Side-chain replacements in a nanobody against an ACB domain-containing protein

The target was an ACB domain-containing protein from Opisthokonta, possibly a single domain of it: MSDPASTGNSDFIKAAADVKNLATKPNNEELLQLYALFKQSISGDNTSACPGMFDLQGKAKWSAWEKVKGTSKEDAQAQYIALVKQLQGKN

The starting nanobody, numbered sequentially and not by an antibody scheme, was: QWQLVESGGGLVQAGGSLRLSCTASGFTVSSYINAWYRQTAGNEREWVAFITPGGITDYAKSVKGRFTISRDNAKNTVYLQMNSLKPEDTAVYYCATDRGFLESPSKLHWGQGTPVTVSS

Every structure and every effect on binding described here was a computed prediction, not a measurement.

The first trial changed the binder's phenylalanine 101 to arginine and glutamate 103 to aspartate, both in CDR3. Phe101 had made a backbone hydrogen bond to the target's Gln57, while Glu103 only grazed the target. Predicted binding strength came out higher than for the starting design, so this variant became the parent, the design on which new replacements were made. Arg101 kept that bond, hydrogen-bonded to the backbone of target Pro26 and lay against target Lys25 despite their like charges. Asp103 settled against target Leu31. The wider footprint probably helped, though neither replacement could be credited alone.

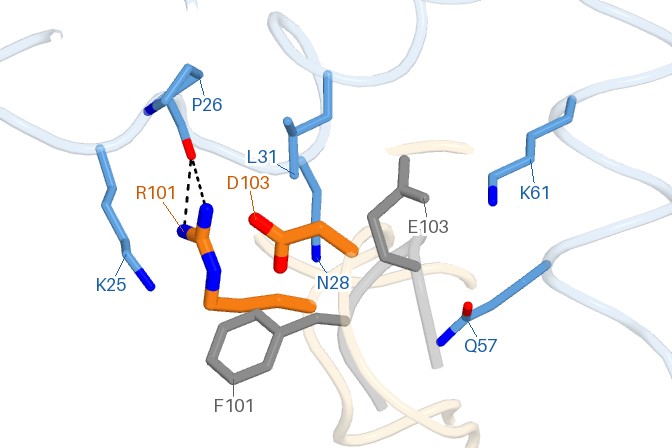
Phenylalanine 101 to arginine and glutamate 103 to aspartate, with old side chains gray, new ones orange, and target residues including Lys25, Pro26 and Leu31 blue. In every panel, a dashed line is a polar contact in that particular model; a bond that most other predictions lack is treated as absent in the text.

The second trial changed arginine 101 to tyrosine and aspartate 103 to lysine, where the parent touched target Lys25, Pro26, Gln57 and Leu31. Against the target, the pair made for a worse predicted binder. Tyr101 kept only the backbone bond to target Gln57, and Lys103 hardly reached the surface, which suggested that the surrendered contacts mattered.

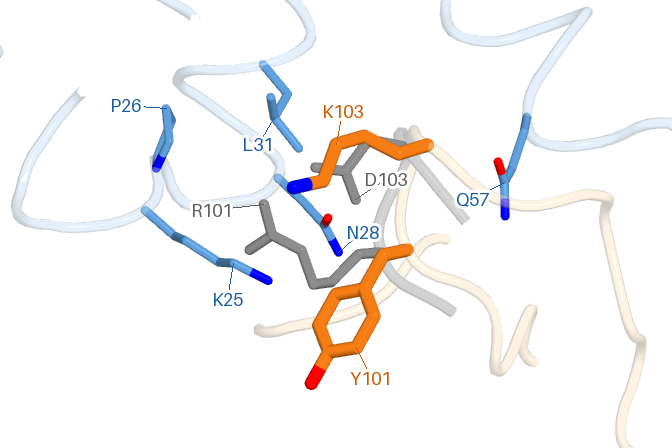
Arginine 101 to tyrosine and aspartate 103 to lysine, near target Lys25, Pro26 and Leu31.

The third trial changed serine 106 to phenylalanine, at a CDR3 position resting against target Gln57. This replacement was predicted to reduce affinity. The ring spread across target Phe54, Asp55 and Gln57, while the binder's Arg45 lost touch with target Phe54. More contact was no benefit here, perhaps because the site suited a small residue.

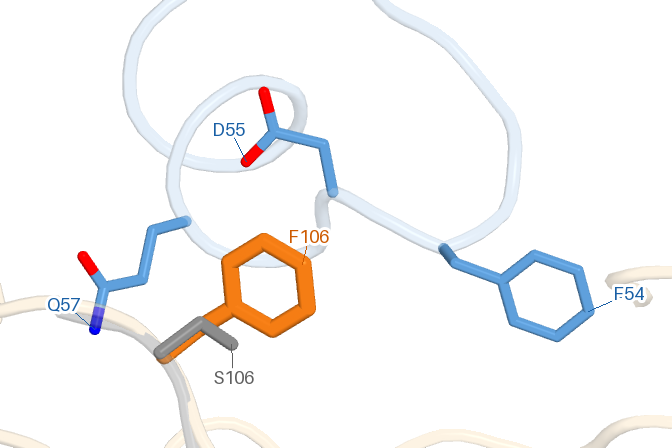
Serine 106 to phenylalanine, beside target Phe54, Asp55 and Gln57.

The fourth trial changed arginine 101 to serine and aspartate 103 to glycine, shortening the residues that met target Lys25, Pro26 and Leu31. The pair was expected to weaken binding. Both new residues barely reached the target, and the binder's Leu102 lost its backbone hydrogen bonds to target Asn28 and Lys61. Glycine's flexibility may have loosened the loop.

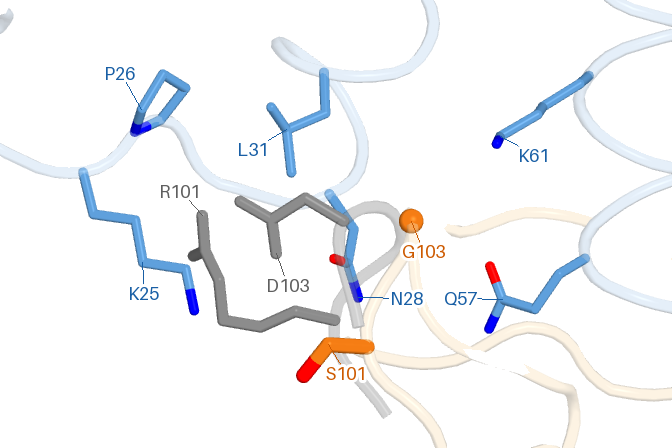
Arginine 101 to serine and aspartate 103 to glycine, with target Lys25, Asn28, Leu31 and Lys61.

The fifth trial combined aspartate 58 to histidine in CDR2 with serine 106 to tyrosine. The aspartate had hydrogen-bonded to target Ser63, and the serine had touched target Gln57. Placed in the parent, these seemed unfavorable to predicted binding. His58 lost the hydrogen bond, and Tyr106 covered the same patch as phenylalanine had. Either the missing bond or the bulk could have been responsible.

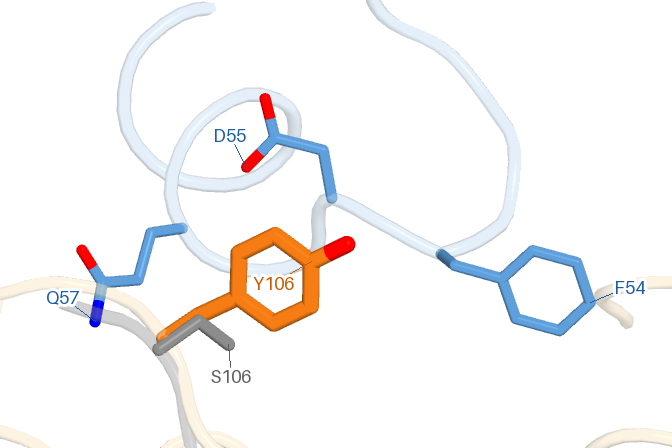
Serine 106 to tyrosine, beside target Phe54, Asp55 and Gln57.

The sixth trial changed threonine 52 to serine in CDR2 and arginine 101 to serine. The threonine had leaned on target Leu32, and the arginine had reached target Lys25 and Pro26. Judged against the parent, the pair conferred diminished binding in the model. Ser52, lacking threonine's methyl group, only brushed the leucine, and Ser101 kept just its backbone bond to target Gln57. One or both serines were probably too short.

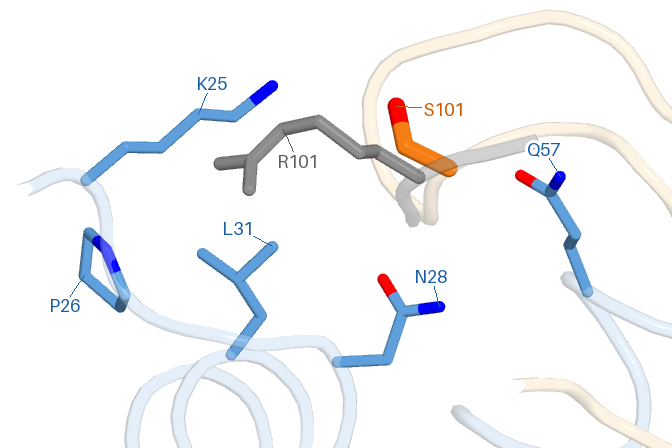
Arginine 101 to serine, near target Lys25, Pro26 and Gln57.

The seventh trial changed aspartate 98 to valine and glycine 100 to leucine in CDR3. Asp98 had lain against target Gln57, and Gly100 had scarcely met target Asn28 and Gln57. Computed binding strength was far lower than for the parent. Val98 touched target Leu56, and Leu100 pressed onto target Asn28, Leu31, Leu32 and Gln57, a patch the binder's Leu102 already used. Crowding may have shifted the loop, since the binder's Arg101 lost target Lys25 and Pro26.

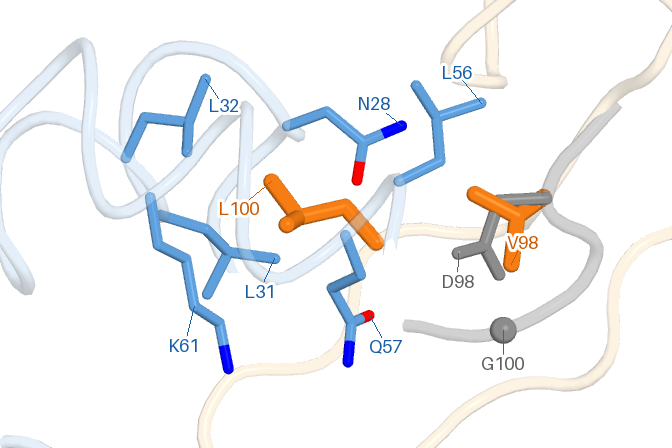
Glycine 100 to leucine and aspartate 98 to valine, with the old binder laid onto the new pose near target Asn28, Leu32, Leu56 and Gln57.

The eighth trial paired isoleucine 56 to methionine in CDR2 with glycine 100 to leucine. The isoleucine had sat against target Ala64 and Lys67, while the glycine made little contact. The combination made for a poorer binder in the prediction. Met56 added target Ala60, but Leu100 again pressed on target Asn28, which lost its hydrogen bond with the backbone of binder Ser31. The leucine, common to both trials, was a plausible cause.

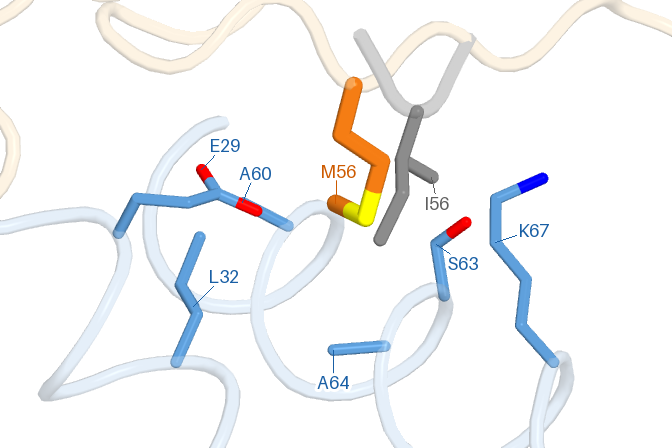
Isoleucine 56 to methionine, facing target Ala60, Ala64 and Lys67.

The ninth trial changed isoleucine 33 to tyrosine in CDR1 and arginine 101 to serine. Ile33 had nestled against target Leu56, Gln57 and Ala60, and Arg101 against target Lys25. The prediction marked the pair as affinity-reducing. Tyr33 hydrogen-bonded to target Asn28 but left target Leu56, and Ser101 again kept only its backbone bond. New polar contacts apparently did not repay those losses.

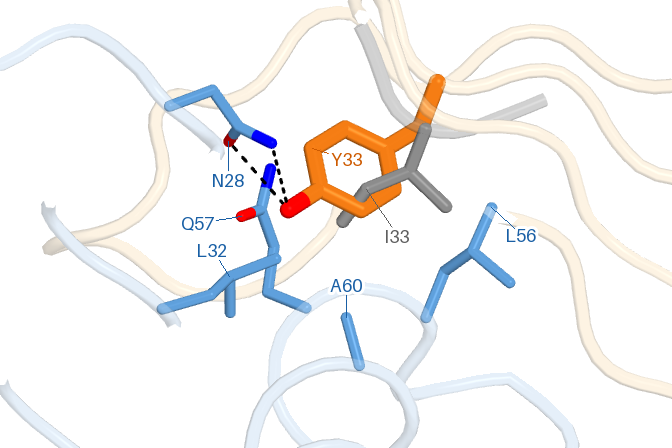
Isoleucine 33 to tyrosine, among target Asn28, Leu56, Gln57 and Ala60.

The tenth trial changed serine 31 to threonine in CDR1 and leucine 108 to tryptophan in CDR3. The serine's backbone had bonded to target Asn28, and the leucine had touched target Leu56. The replacements were expected to leave binding about as it was, and were not kept. Both contacts survived, probably because a backbone bond needs no particular side chain and tryptophan still offered a nonpolar face.

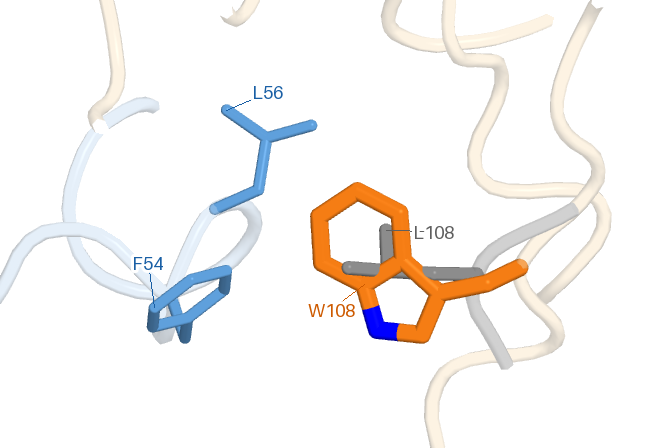
Leucine 108 to tryptophan, beside target Phe54 and Leu56.

The eleventh trial changed phenylalanine 50 to tyrosine and proline 53 to arginine in CDR2. Phe50 had covered target Lys59, Ala60 and Ser63, and Pro53 had met target Glu29. In the parent, they seemed strongly unfavorable to modelled binding. New hydrogen bonds formed to target Lys59, Ser63 and Glu29, but binder Tyr50 and Ile33 came away from target Ala60, and binder Thr52 from target Leu32. Lost nonpolar packing, or the loss of proline's rigidity, may have outweighed the polar gains.

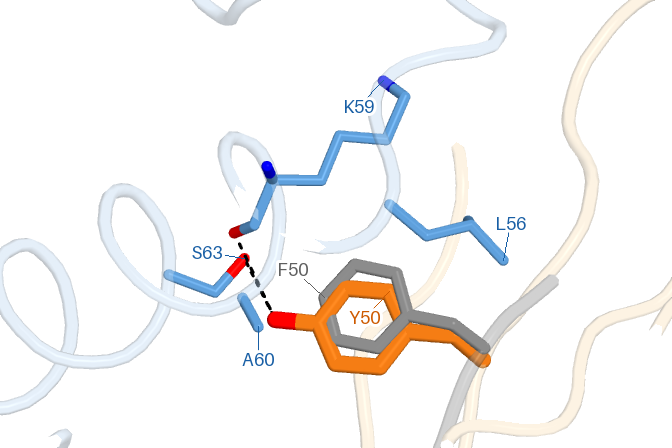
Phenylalanine 50 to tyrosine, over target Lys59, Ala60 and Ser63.

The twelfth trial changed threonine 52 to tryptophan and leucine 108 to tyrosine, which had touched target Leu32 and Leu56 respectively. Compared with the parent, the pair conferred weaker predicted binding. Both rings kept those contacts and added hydrogen bonds to the target's backbone, yet binder Ile33 lost target Gln57 and Ala60. The larger side chains may have held their neighbors off the surface.

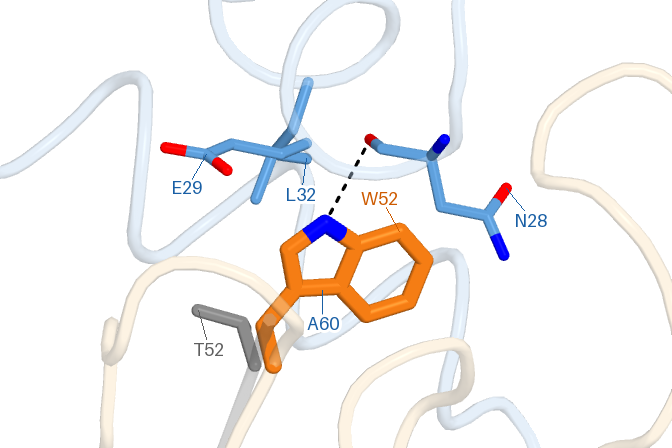
Threonine 52 to tryptophan, near target Asn28, Leu32 and Ala60.

The thirteenth trial changed leucine 102 to tyrosine and leucine 108 to phenylalanine in CDR3. Leu102 had been cradled by target Asn28, Leu31, Leu32, Gln57 and Lys61, while Leu108 met target Leu56. Predicted binding strength fell far below the parent's. Tyr102 kept its backbone bonds and traded packing against target Lys61 for Ala60, and Phe108 held its contact. Such modest changes did not explain so large a drop, though a rigid, polar-tipped ring may have fitted poorly between the target's helices.

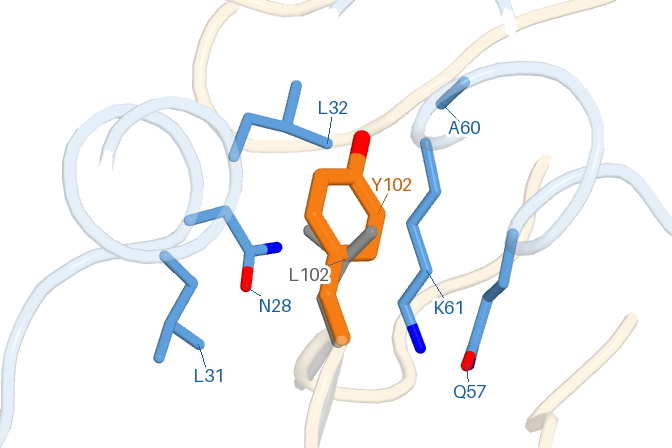
Leucine 102 to tyrosine, among target Asn28, Leu31, Leu32, Gln57 and Lys61.

The fourteenth trial changed glycine 54 to leucine in CDR2 and glycine 100 to serine. The first glycine had only skimmed target Glu29, and the second target Asn28 and Gln57. Against the target, the pair made for a better predicted binder, and it became the parent. Leu54 lay along a helix at target Glu29, Leu32 and Gln33, while Ser100 hydrogen-bonded to target Gln57 and, through its backbone, to target Asn28. Each plausibly filled unused space with suitable chemistry, but their shares could not be separated.

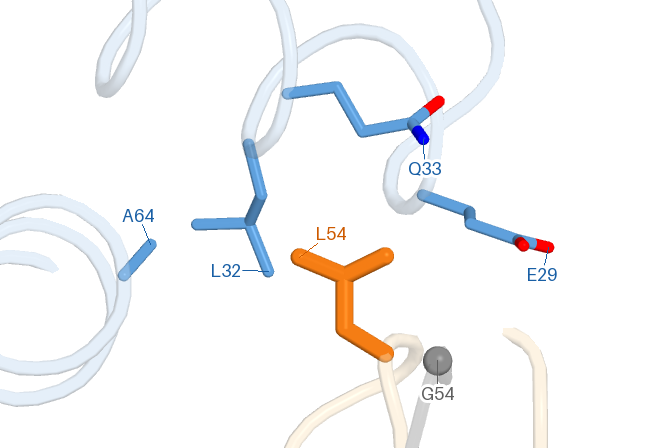
Glycine 54 to leucine, beside target Glu29, Leu32 and Gln33.

The fifteenth trial changed isoleucine 33 to valine, at the CDR1 position touching target Leu56, Gln57 and Ala60. It was predicted to enhance affinity and was carried into the parent. Val33 kept target Leu56 and Ala60 while releasing Gln57, and the framework's Arg45 regained target Phe54. Trimming one carbon may have let the surfaces settle together while keeping the spot nonpolar.

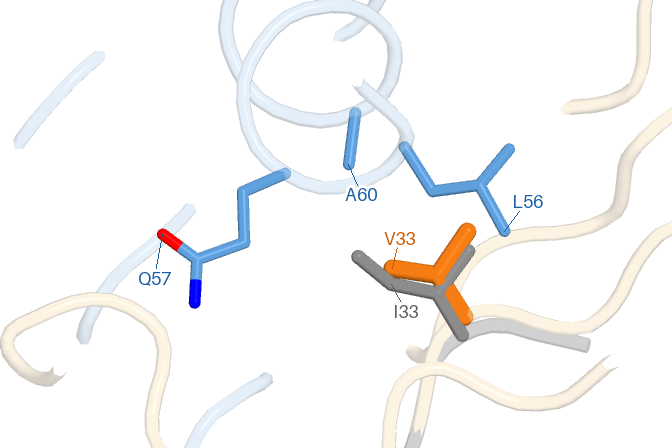
Isoleucine 33 to valine, facing target Leu56, Gln57 and Ala60.

The sixteenth trial changed leucine 54 to aspartate and arginine 101 to glycine. The leucine had covered target Glu29, Leu32 and Gln33, and the arginine had engaged target Lys25, Pro26 and Gln57. The pair was expected to weaken binding greatly. Asp54 touched only target Glu29, a like charge, Gly101 made almost no contact, and binder Ser100 lost its earlier hydrogen bonds. Disturbing both loops at once probably accounted for the large effect.

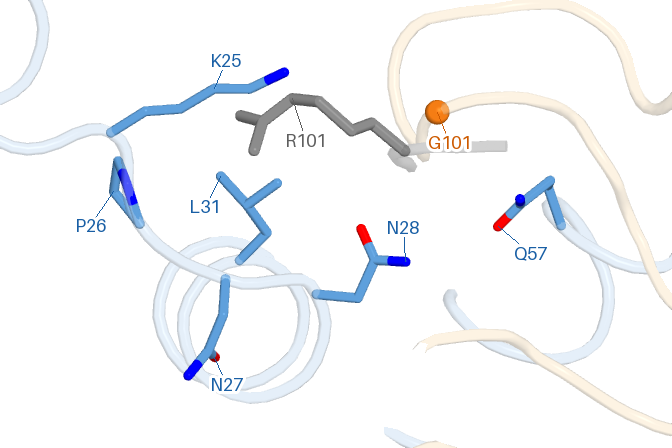
Arginine 101 to glycine, near target Lys25, Pro26 and Gln57.

The seventeenth trial changed serine 31 to histidine and leucine 54 to tyrosine. Ser31 had made a backbone bond to target Asn28, and Leu54 had rested on target Glu29, Leu32 and Gln33. Set into the parent, these seemed highly unfavorable to computed binding. His31 preserved the bond, but Tyr54 and its neighbor Pro53 both lost target Leu32. That pointed to a poor fit for the flat ring, although histidine could have contributed.

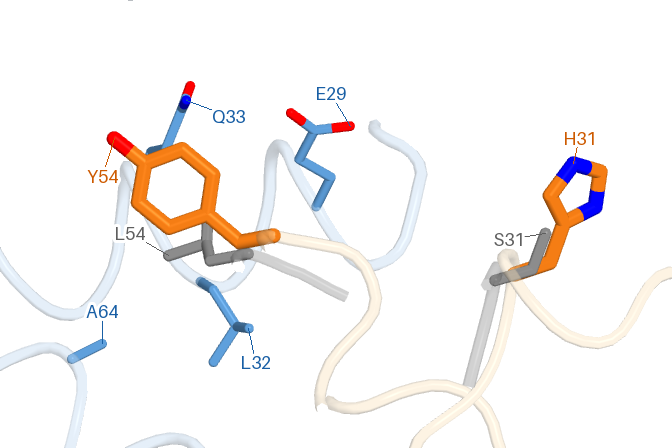
Leucine 54 to tyrosine and serine 31 to histidine, with target Glu29, Leu32 and Gln33.

The eighteenth trial changed serine 106 to asparagine, at a position that now only grazed target Gln57. Judged against the parent, it conferred diminished predicted binding. Asn106 lay against that glutamine and hydrogen-bonded to it, so the contacts did not explain the result. Like the aromatic replacements here, it suggested a preference for a small side chain.

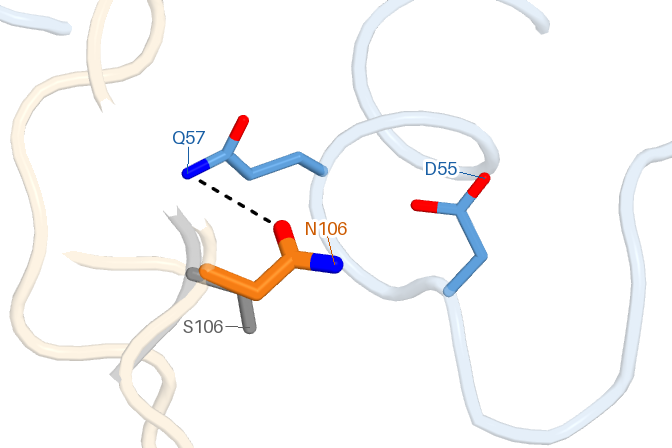
Serine 106 to asparagine, beside target Asp55 and Gln57.

The nineteenth trial changed leucine 54 to asparagine and arginine 99 to serine. Leu54 had spanned target Glu29, Leu32 and Gln33, whereas Arg99 in CDR3 had no lasting contact with the target. Modelled binding strength was far lower than for the parent. Asn54 retained only target Glu29, and Ser99 stayed out of contact. As with aspartate and tyrosine, losing target Leu32 was the likely cost, though Arg99 might have supported its own loop.

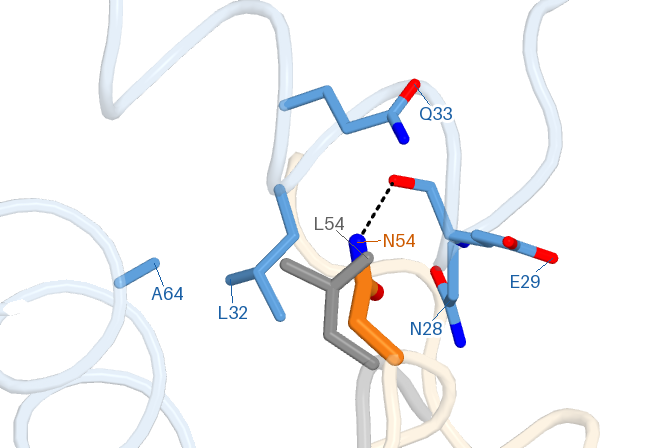
Leucine 54 to asparagine, beside target Glu29, Leu32 and Gln33.

The best design came from the fifteenth trial and was predicted to bind far better than the start, with a confidently modelled interface. It carried Val33, Leu54, Ser100, Arg101 and Asp103: QWQLVESGGGLVQAGGSLRLSCTASGFTVSSYVNAWYRQTAGNEREWVAFITPLGITDYAKSVKGRFTISRDNAKNTVYLQMNSLKPEDTAVYYCATDRSRLDSPSKLHWGQGTPVTVSS

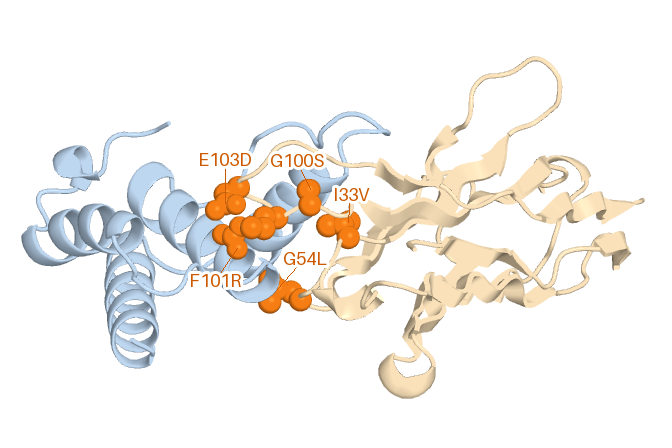
The final complex, with the target pale blue, the binder pale orange and the side chains that differ from the start as orange spheres.

Overall, the predictions favored aliphatic side chains of the appropriate size against the target's helices: binder Val33 on target Leu56 and Ala60, binder Leu54 on target Leu32, and binder Leu102 beside target Leu31 and Leu32. In CDR3 they favored a small polar Ser100 bonding to target Asn28 and Gln57, a long Arg101 reaching the backbone of target Pro26, and a short Asp103 against target Leu31. The framework's Tyr37, Arg45, Trp47 and Trp110 covered target Met53 and Phe54, but were never varied.

The predictions disfavored enlarging binder Ser106, placing leucine at binder position 100, removing Arg101 or Leu54, and introducing aromatic rings at binder positions 33, 52 and 102. They also favored keeping Phe50 and Pro53 in CDR2. Most of these preferences were inferred from paired replacements, with only positions 33 and 106 tested alone. Extra hydrogen bonds or added bulk repeatedly failed to improve predicted binding when snug nonpolar contacts were lost in exchange.